Mutations at the interface between a minibinder and a thioesterase

The target is a thioesterase from Desulfobulbaceae, or possibly one domain of it: MNADDAGKAVFRLEIVVPESTIDGNGHVNNVHYVQWMQNAAEAHSAALGWPAARYRAIGRHWIIRSHNIEYHHSTFAGELIWVQTWVANFKRIKSLRKFRFFRPRDSTVLALASTLFILCDDASGRPVSIPEEVLGDYPIVAPEDEPGL

The starting design is a minibinder of 94 residues: NNYADLDIRVGNVTILFRLEASNEQEARQAIAEFVFEAVDKIDGLSEAQLLELHDLAEAQIREALAELGIDLGGGIDSMLRDFRDLLMDIYRRQ

Predicted complex (target, then binder):
């Protein structure tokens, strides 16, 4: 992976945890992690030149097949956290995207996650192969290059 | 019993799949799941073998739907055609 790919390969959203995300237990309500994942994935794709509008222009959209989320440490309102995301692979009709929720103040990994996406045709709703131009525009992060635990 | 088993063997590839469905919506979902799983298992097949895989899958899916009493009408034709097109697209990109 060259330096330009590395700079684009891991995307980061910085979030100050809003009070509105805190549940009655004093922790971030877990539904907000999923929203942050979706926001980060969309922002990363847009930054790479693939906003939703471009996928729609070629008659394609991604659907979410599954999420996997492991919660390691709590975070609280007012804390700065990083939502980091990268594409781990593309295979035929599928994309595996990974996420790391990180608190830079104390270098704590808050959560690790992944989303499995399937590319579908807009008209039929059925799976289709990932176009070559998509494969060429997204840097892939190998396991040895992923942000550390 | 609301399932029928598929057993597709082409070259070195074996696809075993339980098609579970009690209605049309579940059958469409099950066929989509079959396609999702099948595309992970076709490495190394020739064009002729992929067409054979498609033909075997079509025959077994139609038999499974008949056994389960599920009629998808013309929807099954388009689903199977789209599957064939996907297999050919995967082959051409290899």
């Amino acid at each position: 992976m060259n330096a330009d790919d590395a700079g684009k390969a891991v995307f980061r959203l910085e979030i100050v945890v809003p009070e509105s995300t805190i549940d009655g237990n004093g922790h971030v309500n877990n539904v907000h992690y999923v929203q942050w994942m979706q926001n980060a994935a969309e922002a990363h794709s847009a930054a790479l030149g693939w906003p939703a509008a471009r996928y729609r222009a070629i008659g394609r959209h991604w659907i979410i097949r599954s999420h996997n989320i492991e919660y390691h440490h709590s975070t609280f309102a007012g804390e700065l956290i990083w939502v980091q995301t990268w594409v781990a692979n593309f295979k035929r009709i599928k994309s595996l995207r990974k996420f790391r929720f990180f608190r830079p103040r104390d270098s704590t990994v808050l959560a690790l996650a992944s989303t499995l996406f399937i590319l579908c045709d807009d008209a039929s709703g059925r799976p289709v192969s990932i176009p070559e131009e998509v494969l060429g525009d997204y840097p892939i992060v190998a396991p040895e290059d992923e942000p550390g635990l | 019993n609301n399932y029928a088993d598929l057993d597709i063997r082409v070259g070195n590839v074996t696809i075993l799949f339980r098609l579970e469905a009690s209605n049309e919506q579940e059958a469409r979902q099950a066929i989509a799941e079959f396609v999702f799983e099948a595309v992970d298992k076709i490495d190394g097949l020739s064009e002729a073998q992929l067409l054979e895989l498609h033909d075997l899958a079509e025959a077994q899916i139609r038999e499974a739907l008949a056994e389960l009493g599920i009629d998808l009408g013309g929807g099954i034709d388009s689903m199977l055609r789209d599957f064939r097109d996907l297999l050919m697209d995967i082959y051409r990109r290899q």

The site on the target is a set of strands and loops where the positively charged Arg65, Arg92, Lys94 and Arg126 lie alongside the hydrophobic Ile93, Ile118 and Val128. The binder meets it with helix 1, the loop that follows, and helix 3. All structures and outcomes here come from computational prediction and assessment of the interface, not from measurement. Each step makes one mutation in the best design so far and is compared with that design.

Step 1 makes Asp82Trp in binder helix 3, which is expected to reduce affinity. Asp82 lies against target Arg126 and forms a salt bridge with it, whereas the tryptophan variant cannot be placed reliably. Losing the negative charge is a plausible cause, though the added bulk could also matter. Asp82 stays.

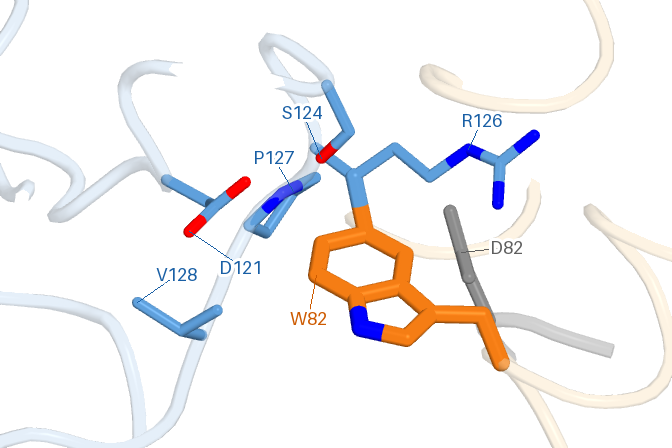
Asp82Trp is shown near target Arg126, Pro127 and Val128, with the old side chain gray, the new one orange and target residues blue. Throughout, dashed lines are the polar contacts of just the one model drawn; some don't hold up in repeat predictions, and the text doesn't count them.

In step 2, Leu86Val in helix 3 lowers the expected affinity. Leucine touches target Ile93, Val128 and Ser129, spanning two loops, and the prediction leaves valine's position uncertain. Valine is also hydrophobic, but it is shorter and less comfortable in a helix, so it may fill this space poorly. The starting design remains the best so far.

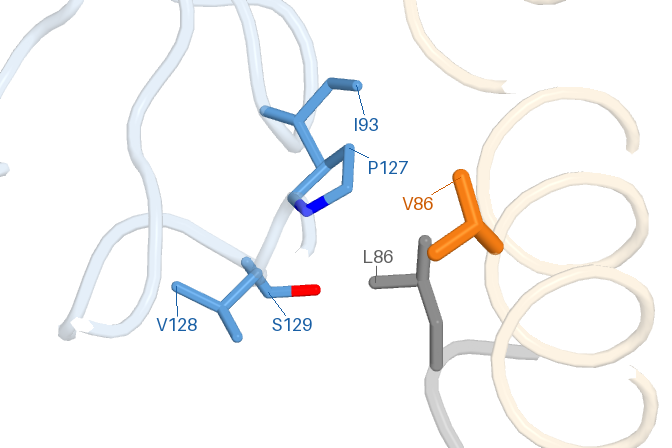
Leu86Val is shown with target Ile93, Pro127, Val128 and Ser129.

Step 3, Phe36Ile in helix 1, is expected to enhance affinity greatly. Phenylalanine rests against target Arg65 and Ile118 and has a backbone hydrogen bond to Lys94. Isoleucine keeps both packing partners and adds target Pro127, although the hydrogen bond is not seen in this model. A compact, branched hydrocarbon seems to fit here better than a flat ring. Ile36 is carried forward.

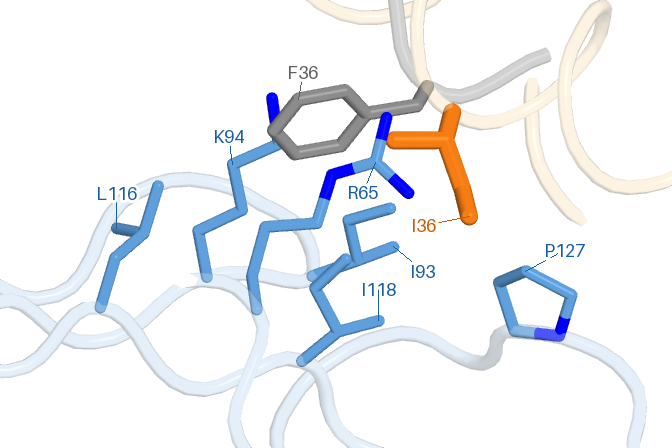
Phe36Ile is shown among target Arg65, Lys94, Ile118 and Pro127.

With Leu86Glu in step 4, expected affinity falls sharply. No dependable arrangement emerges to replace leucine's packing against target Ile93, Val128 and Ser129. The site is positively charged overall, but this patch is largely nonpolar, and a carboxylate here would probably lose contact with water without gaining a charged partner. Leu86 is kept.

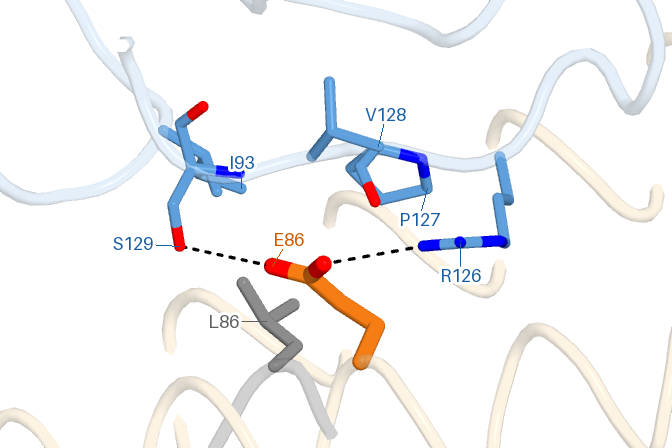
Leu86Glu appears beside target Ile93, Arg126, Val128 and Ser129.

Step 5 introduces Glu33Asp in helix 1 and is expected to enhance affinity. Both acids form a salt bridge with target Arg65, so the contacts alone do not explain the gain. Aspartate is one methylene shorter and may give up less freedom of movement in making the same pair. Asp33 joins the best design so far.

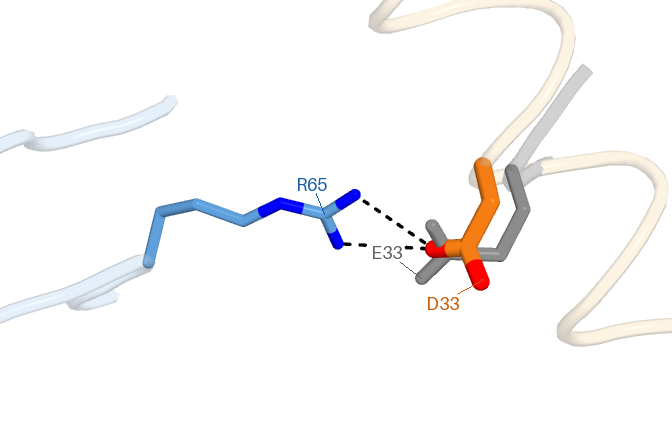
Glu33Asp is drawn with target Arg65.

Higher affinity is predicted for step 6, Met79Ile in helix 3. The old and new side chains both lean on target Arg126, whose carbon chain offers a nonpolar surface below its charged tip. With no change of partner, the reason is unclear, though the less flexible isoleucine may sit there more steadily. The mutation is retained.

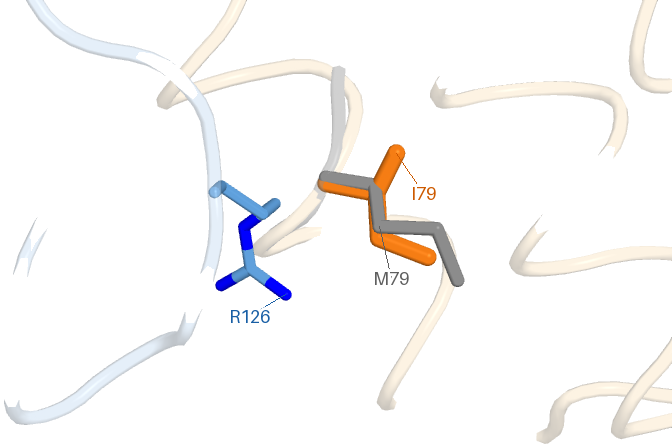
Met79Ile is shown next to target Arg126.

Step 7, Ile90Trp in helix 3, is expected to reduce affinity substantially. Tryptophan contacts target Arg92, as isoleucine does, but other residues are affected. Binder Val39 loses its backbone hydrogen bond to Arg92, while binder Asp43 gains a salt bridge with target Lys91. The large ring may shift the binder against this loop, at a cost that the new bridge does not repay. Ile90 stays.

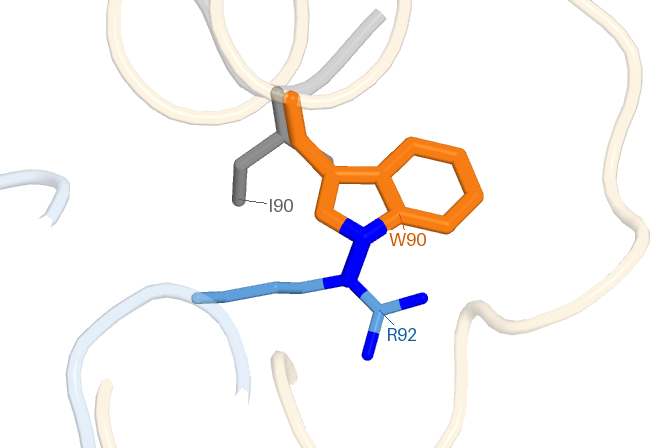
Ile90Trp appears with target Arg92.

Asp89His, in helix 3, is step 8, and it lowers predicted affinity. Histidine preserves aspartate's hydrogen bond to target Ser129 and also packs against that serine, while binder Arg93 gains contact with target Glu132. These additions do not account for the decline. A small, negatively charged acceptor may simply suit the serine better, and the design keeps Asp89.

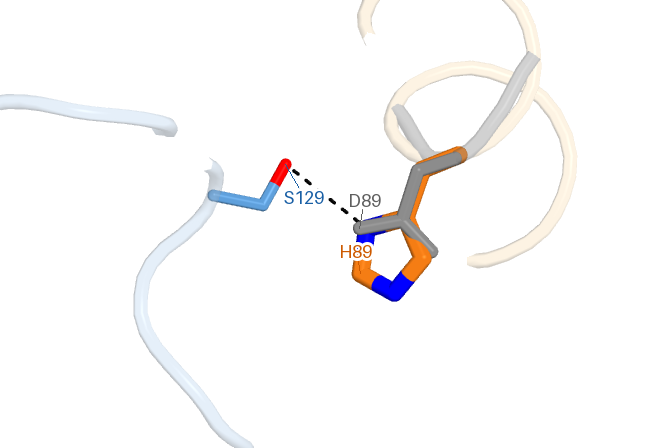
Asp89His is drawn beside target Ser129.

Step 9 makes Ile36Gln, for which a large loss of affinity is expected. In the best design so far, Ile36 touches target Arg65, Ile118 and Pro127, and the backbone hydrogen bond to Lys94 is present again. The glutamine variant has no trustworthy placement on the target. Its polar amide is probably a poor match for the hydrocarbon surfaces that isoleucine covers, and it is set aside.

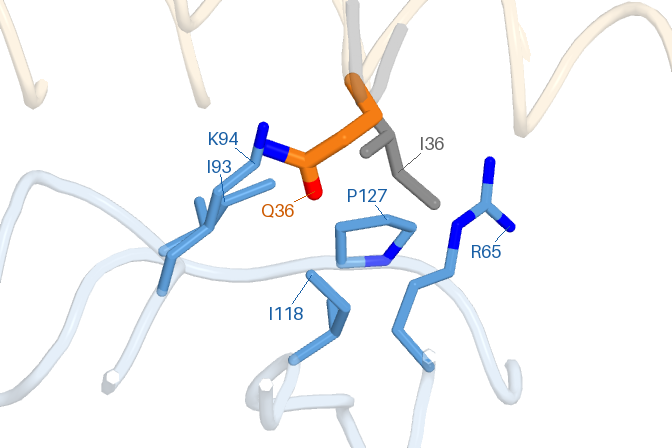
Ile36Gln is overlaid on the earlier design's pose, with target Arg65, Lys94, Ile118 and Pro127.

In step 10, Val39Gln in helix 1 is expected to reduce affinity markedly. Valine makes a backbone hydrogen bond to target Arg92 and sits against target Ile93. Glutamine retains both and adds packing with Arg92, but binder Ile36 loses its backbone hydrogen bond to target Lys94. A longer side chain may hinder the close approach of the helix, making the extra contact a poor trade. Val39 remains.

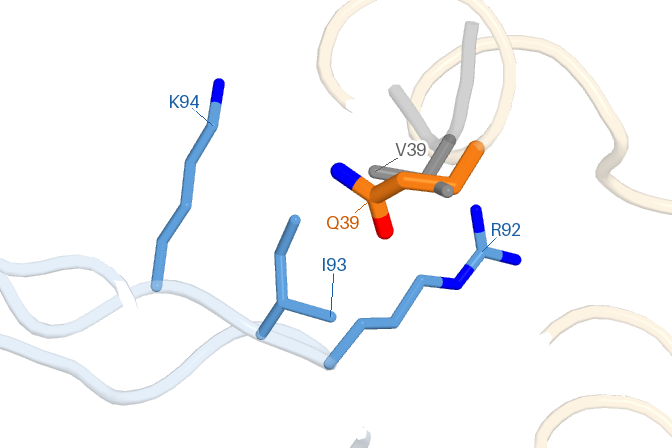
Val39Gln is shown with target Arg92, Ile93 and Lys94.

Expected affinity drops steeply with Asp33Ala in step 11. The salt bridge to target Arg65 disappears, and alanine finds no consistent partner on the target. Read together with step 5, this suggests that the negative charge is the main requirement at position 33, with side-chain length a refinement. Asp33 is kept.

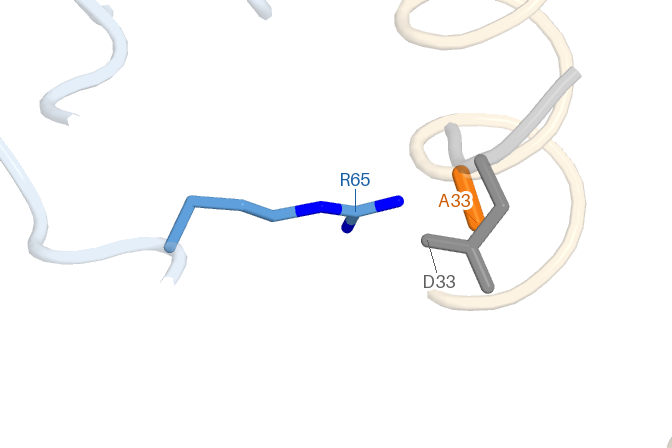
Asp33Ala appears next to target Arg65.

Step 12, Ala32Met in helix 1, is expected to enhance affinity. Alanine makes no lasting contact with the target, while methionine reaches target Pro127. Binder Ile36, one helical turn away, stops touching that proline. The long, flexible, nonpolar methionine may cover the ring better than Ile36 can while also engaging its other partners. Met32 is carried forward.

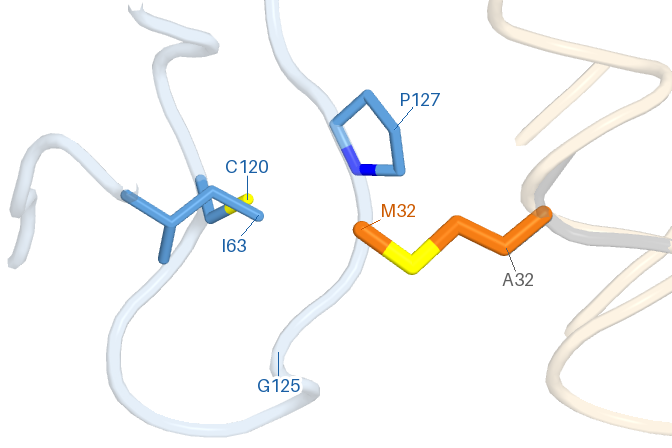
Ala32Met is shown among target Ile63, Cys120, Gly125 and Pro127.

For Asp89Tyr in step 13, the prediction is much weaker affinity. Tyrosine lies against target Ser129 without making aspartate's hydrogen bond, and binder Leu86 loses a contact it has by now with target Pro127. Since histidine keeps the hydrogen bond and still fares worse than aspartate, ring bulk or lost charge probably matters too. The missing bond may explain why tyrosine costs more. Asp89 stays.

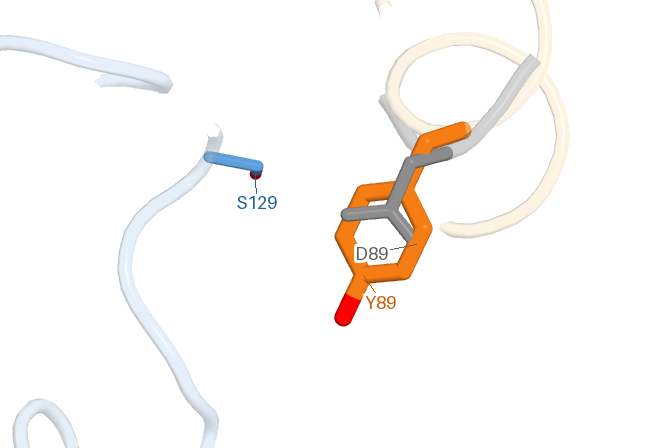
Asp89Tyr is drawn with target Ser129.

Step 14 tries Ile36Tyr, which is expected to reduce affinity greatly. Tyrosine keeps the contacts with target Arg65, Ile118 and Lys94 and adds Pro127. Elsewhere, binder Met32 picks up target Arg126, and binder Arg93 packs against target Ser129 while binder Leu86 loses touch with it. These scattered changes suggest that the interface shifts to make room for the ring. As with phenylalanine, an aromatic residue seems too bulky here, and Ile36 is retained.

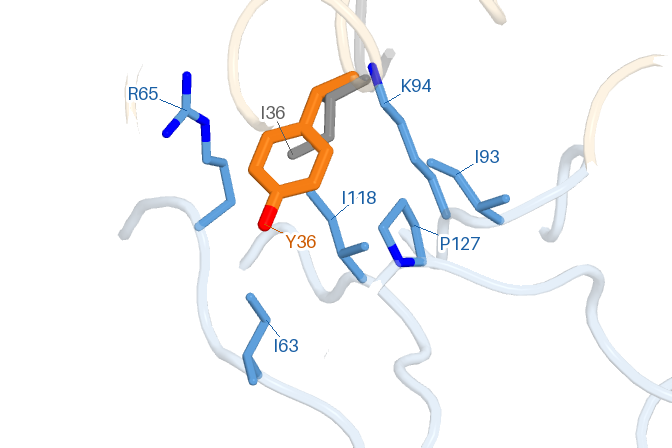
Ile36Tyr appears among target Arg65, Lys94, Ile118 and Pro127.

Val39Tyr, in step 15, brings a large fall in expected affinity. Tyrosine presses against target Arg92 and Ile93 but lacks valine's backbone hydrogen bond to Arg92. Both larger residues tried at this position therefore cost a backbone hydrogen bond along the same stretch of target, which points to limited room. The design keeps Val39.

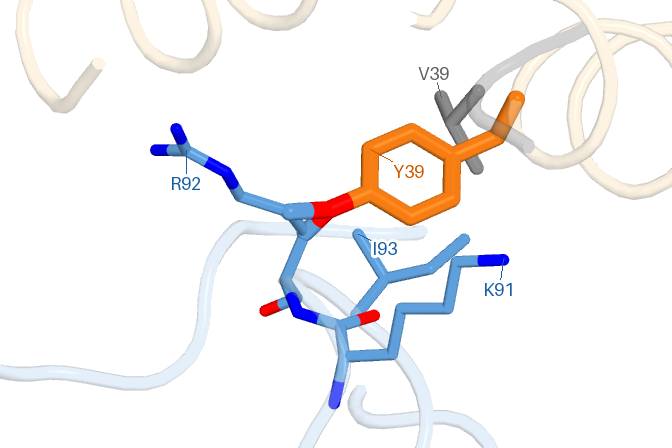
Val39Tyr is shown beside target Lys91, Arg92 and Ile93.

Step 16 is Ile36Val, and it is expected to reduce affinity. Valine maintains the packing with target Arg65 and Ile118 and the backbone hydrogen bond to Lys94, and it also touches Ile93, so no lost partner explains the result. With one carbon fewer, it may fill the space less completely. The penalty is milder than for glutamine or tyrosine, consistent with a preference for branched hydrocarbons, but Ile36 stays.

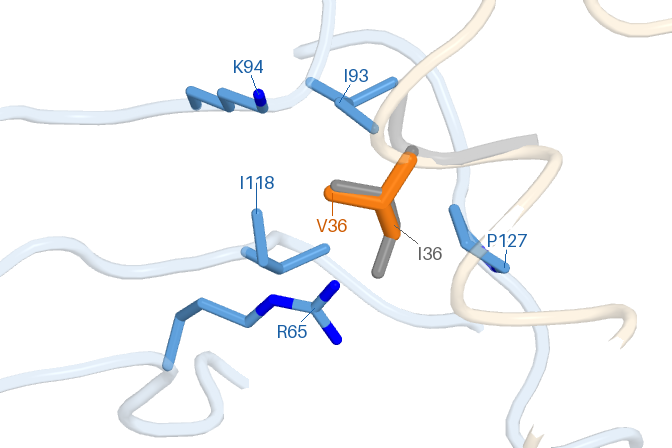
Ile36Val is drawn with target Arg65, Ile93, Lys94 and Ile118.

In step 17, Asp43Leu in the loop after helix 1 cuts predicted affinity sharply. Aspartate forms a salt bridge with target Arg92, which leucine only grazes. Binder Val39 also exchanges its backbone hydrogen bond to that arginine for a packing contact. The acid may thus both attract Arg92 and help hold the neighbouring backbones in register. Asp43 remains.

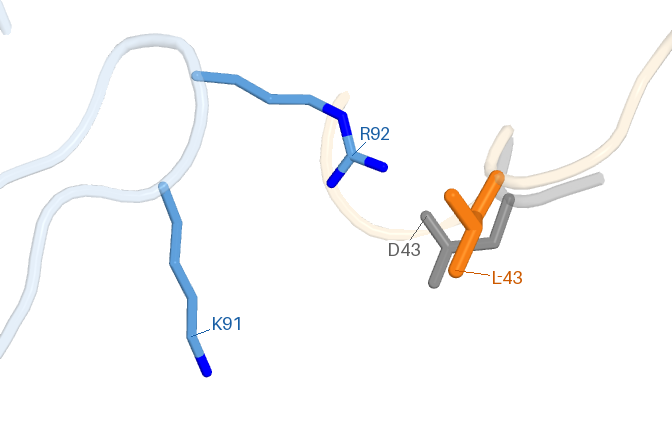
Asp43Leu appears with target Lys91 and Arg92.

Step 18, Asp40Ala in helix 1, is expected to reduce affinity severely. Asp40 pairs with target Lys94 in a salt bridge that alanine cannot make, and it is unclear how the variant would sit on the target. That charge pair probably helps anchor helix 1. The mutation is not kept.

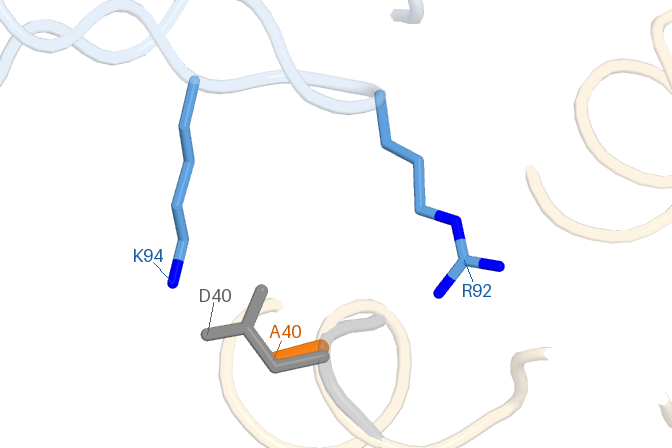
Asp40Ala is superimposed on the earlier design's pose, with target Arg92 and Lys94.

The best design overall is the one from step 12, carrying Ala32Met, Glu33Asp, Phe36Ile and Met79Ile. Its interface is predicted with confidence, and its expected affinity is far higher than that of the starting design.

Its sequence is: NNYADLDIRVGNVTILFRLEASNEQEARQAIMDFVIEAVDKIDGLSEAQLLELHDLAEAQIREALAELGIDLGGGIDSILRDFRDLLMDIYRRQ

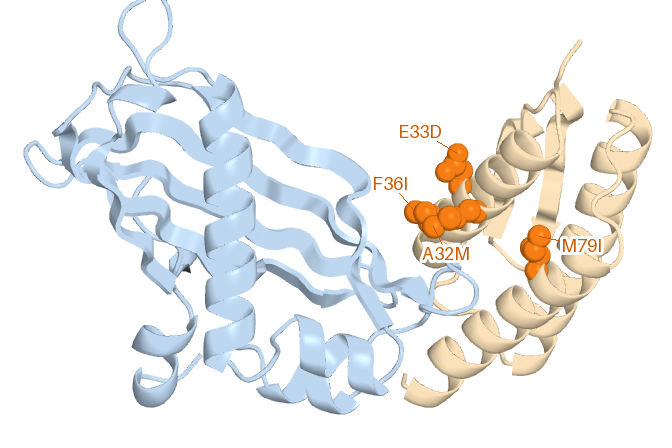
The whole final complex is shown with the target pale blue, the binder pale orange and the side chains that differ from the start as orange spheres.

Against this target, the predictions favor closely fitted nonpolar side chains flanked by acids. On binder helix 1, position 36 does best with isoleucine against target Arg65 and Ile118. Valine is poorer there, and phenylalanine, tyrosine and glutamine are much poorer. Binder position 39 favors a small valine beside target Ile93, and position 32 benefits from a methionine that reaches target Pro127. On helix 3, the preferred residues among those tried are Ile79 against target Arg126, Leu86 across target Ile93 and Pro127 to Ser129, and Ile90 against target Arg92.

The predictions also favor aspartates at binder positions 33, 40, 43 and 82, paired respectively with target Arg65, Lys94, Arg92 and Arg126, and another at 89 to hydrogen bond with target Ser129. Binder Ser78 and Arg93 add hydrogen bonds to target Arg126 and the Ile130 backbone, while binder Arg28 puts a like charge near Arg126, but no step tests these residues. The changes to avoid are removing the paired acids, putting polar side chains on the hydrophobic patches, shortening Ile36 or Leu86, and placing aromatic rings at 36, 39, 82, 89 or 90. Predicted affinity here depends more on a good match of size and charge, with the backbone hydrogen bonds to target Arg92 and Lys94 in place, than on touching more of the target.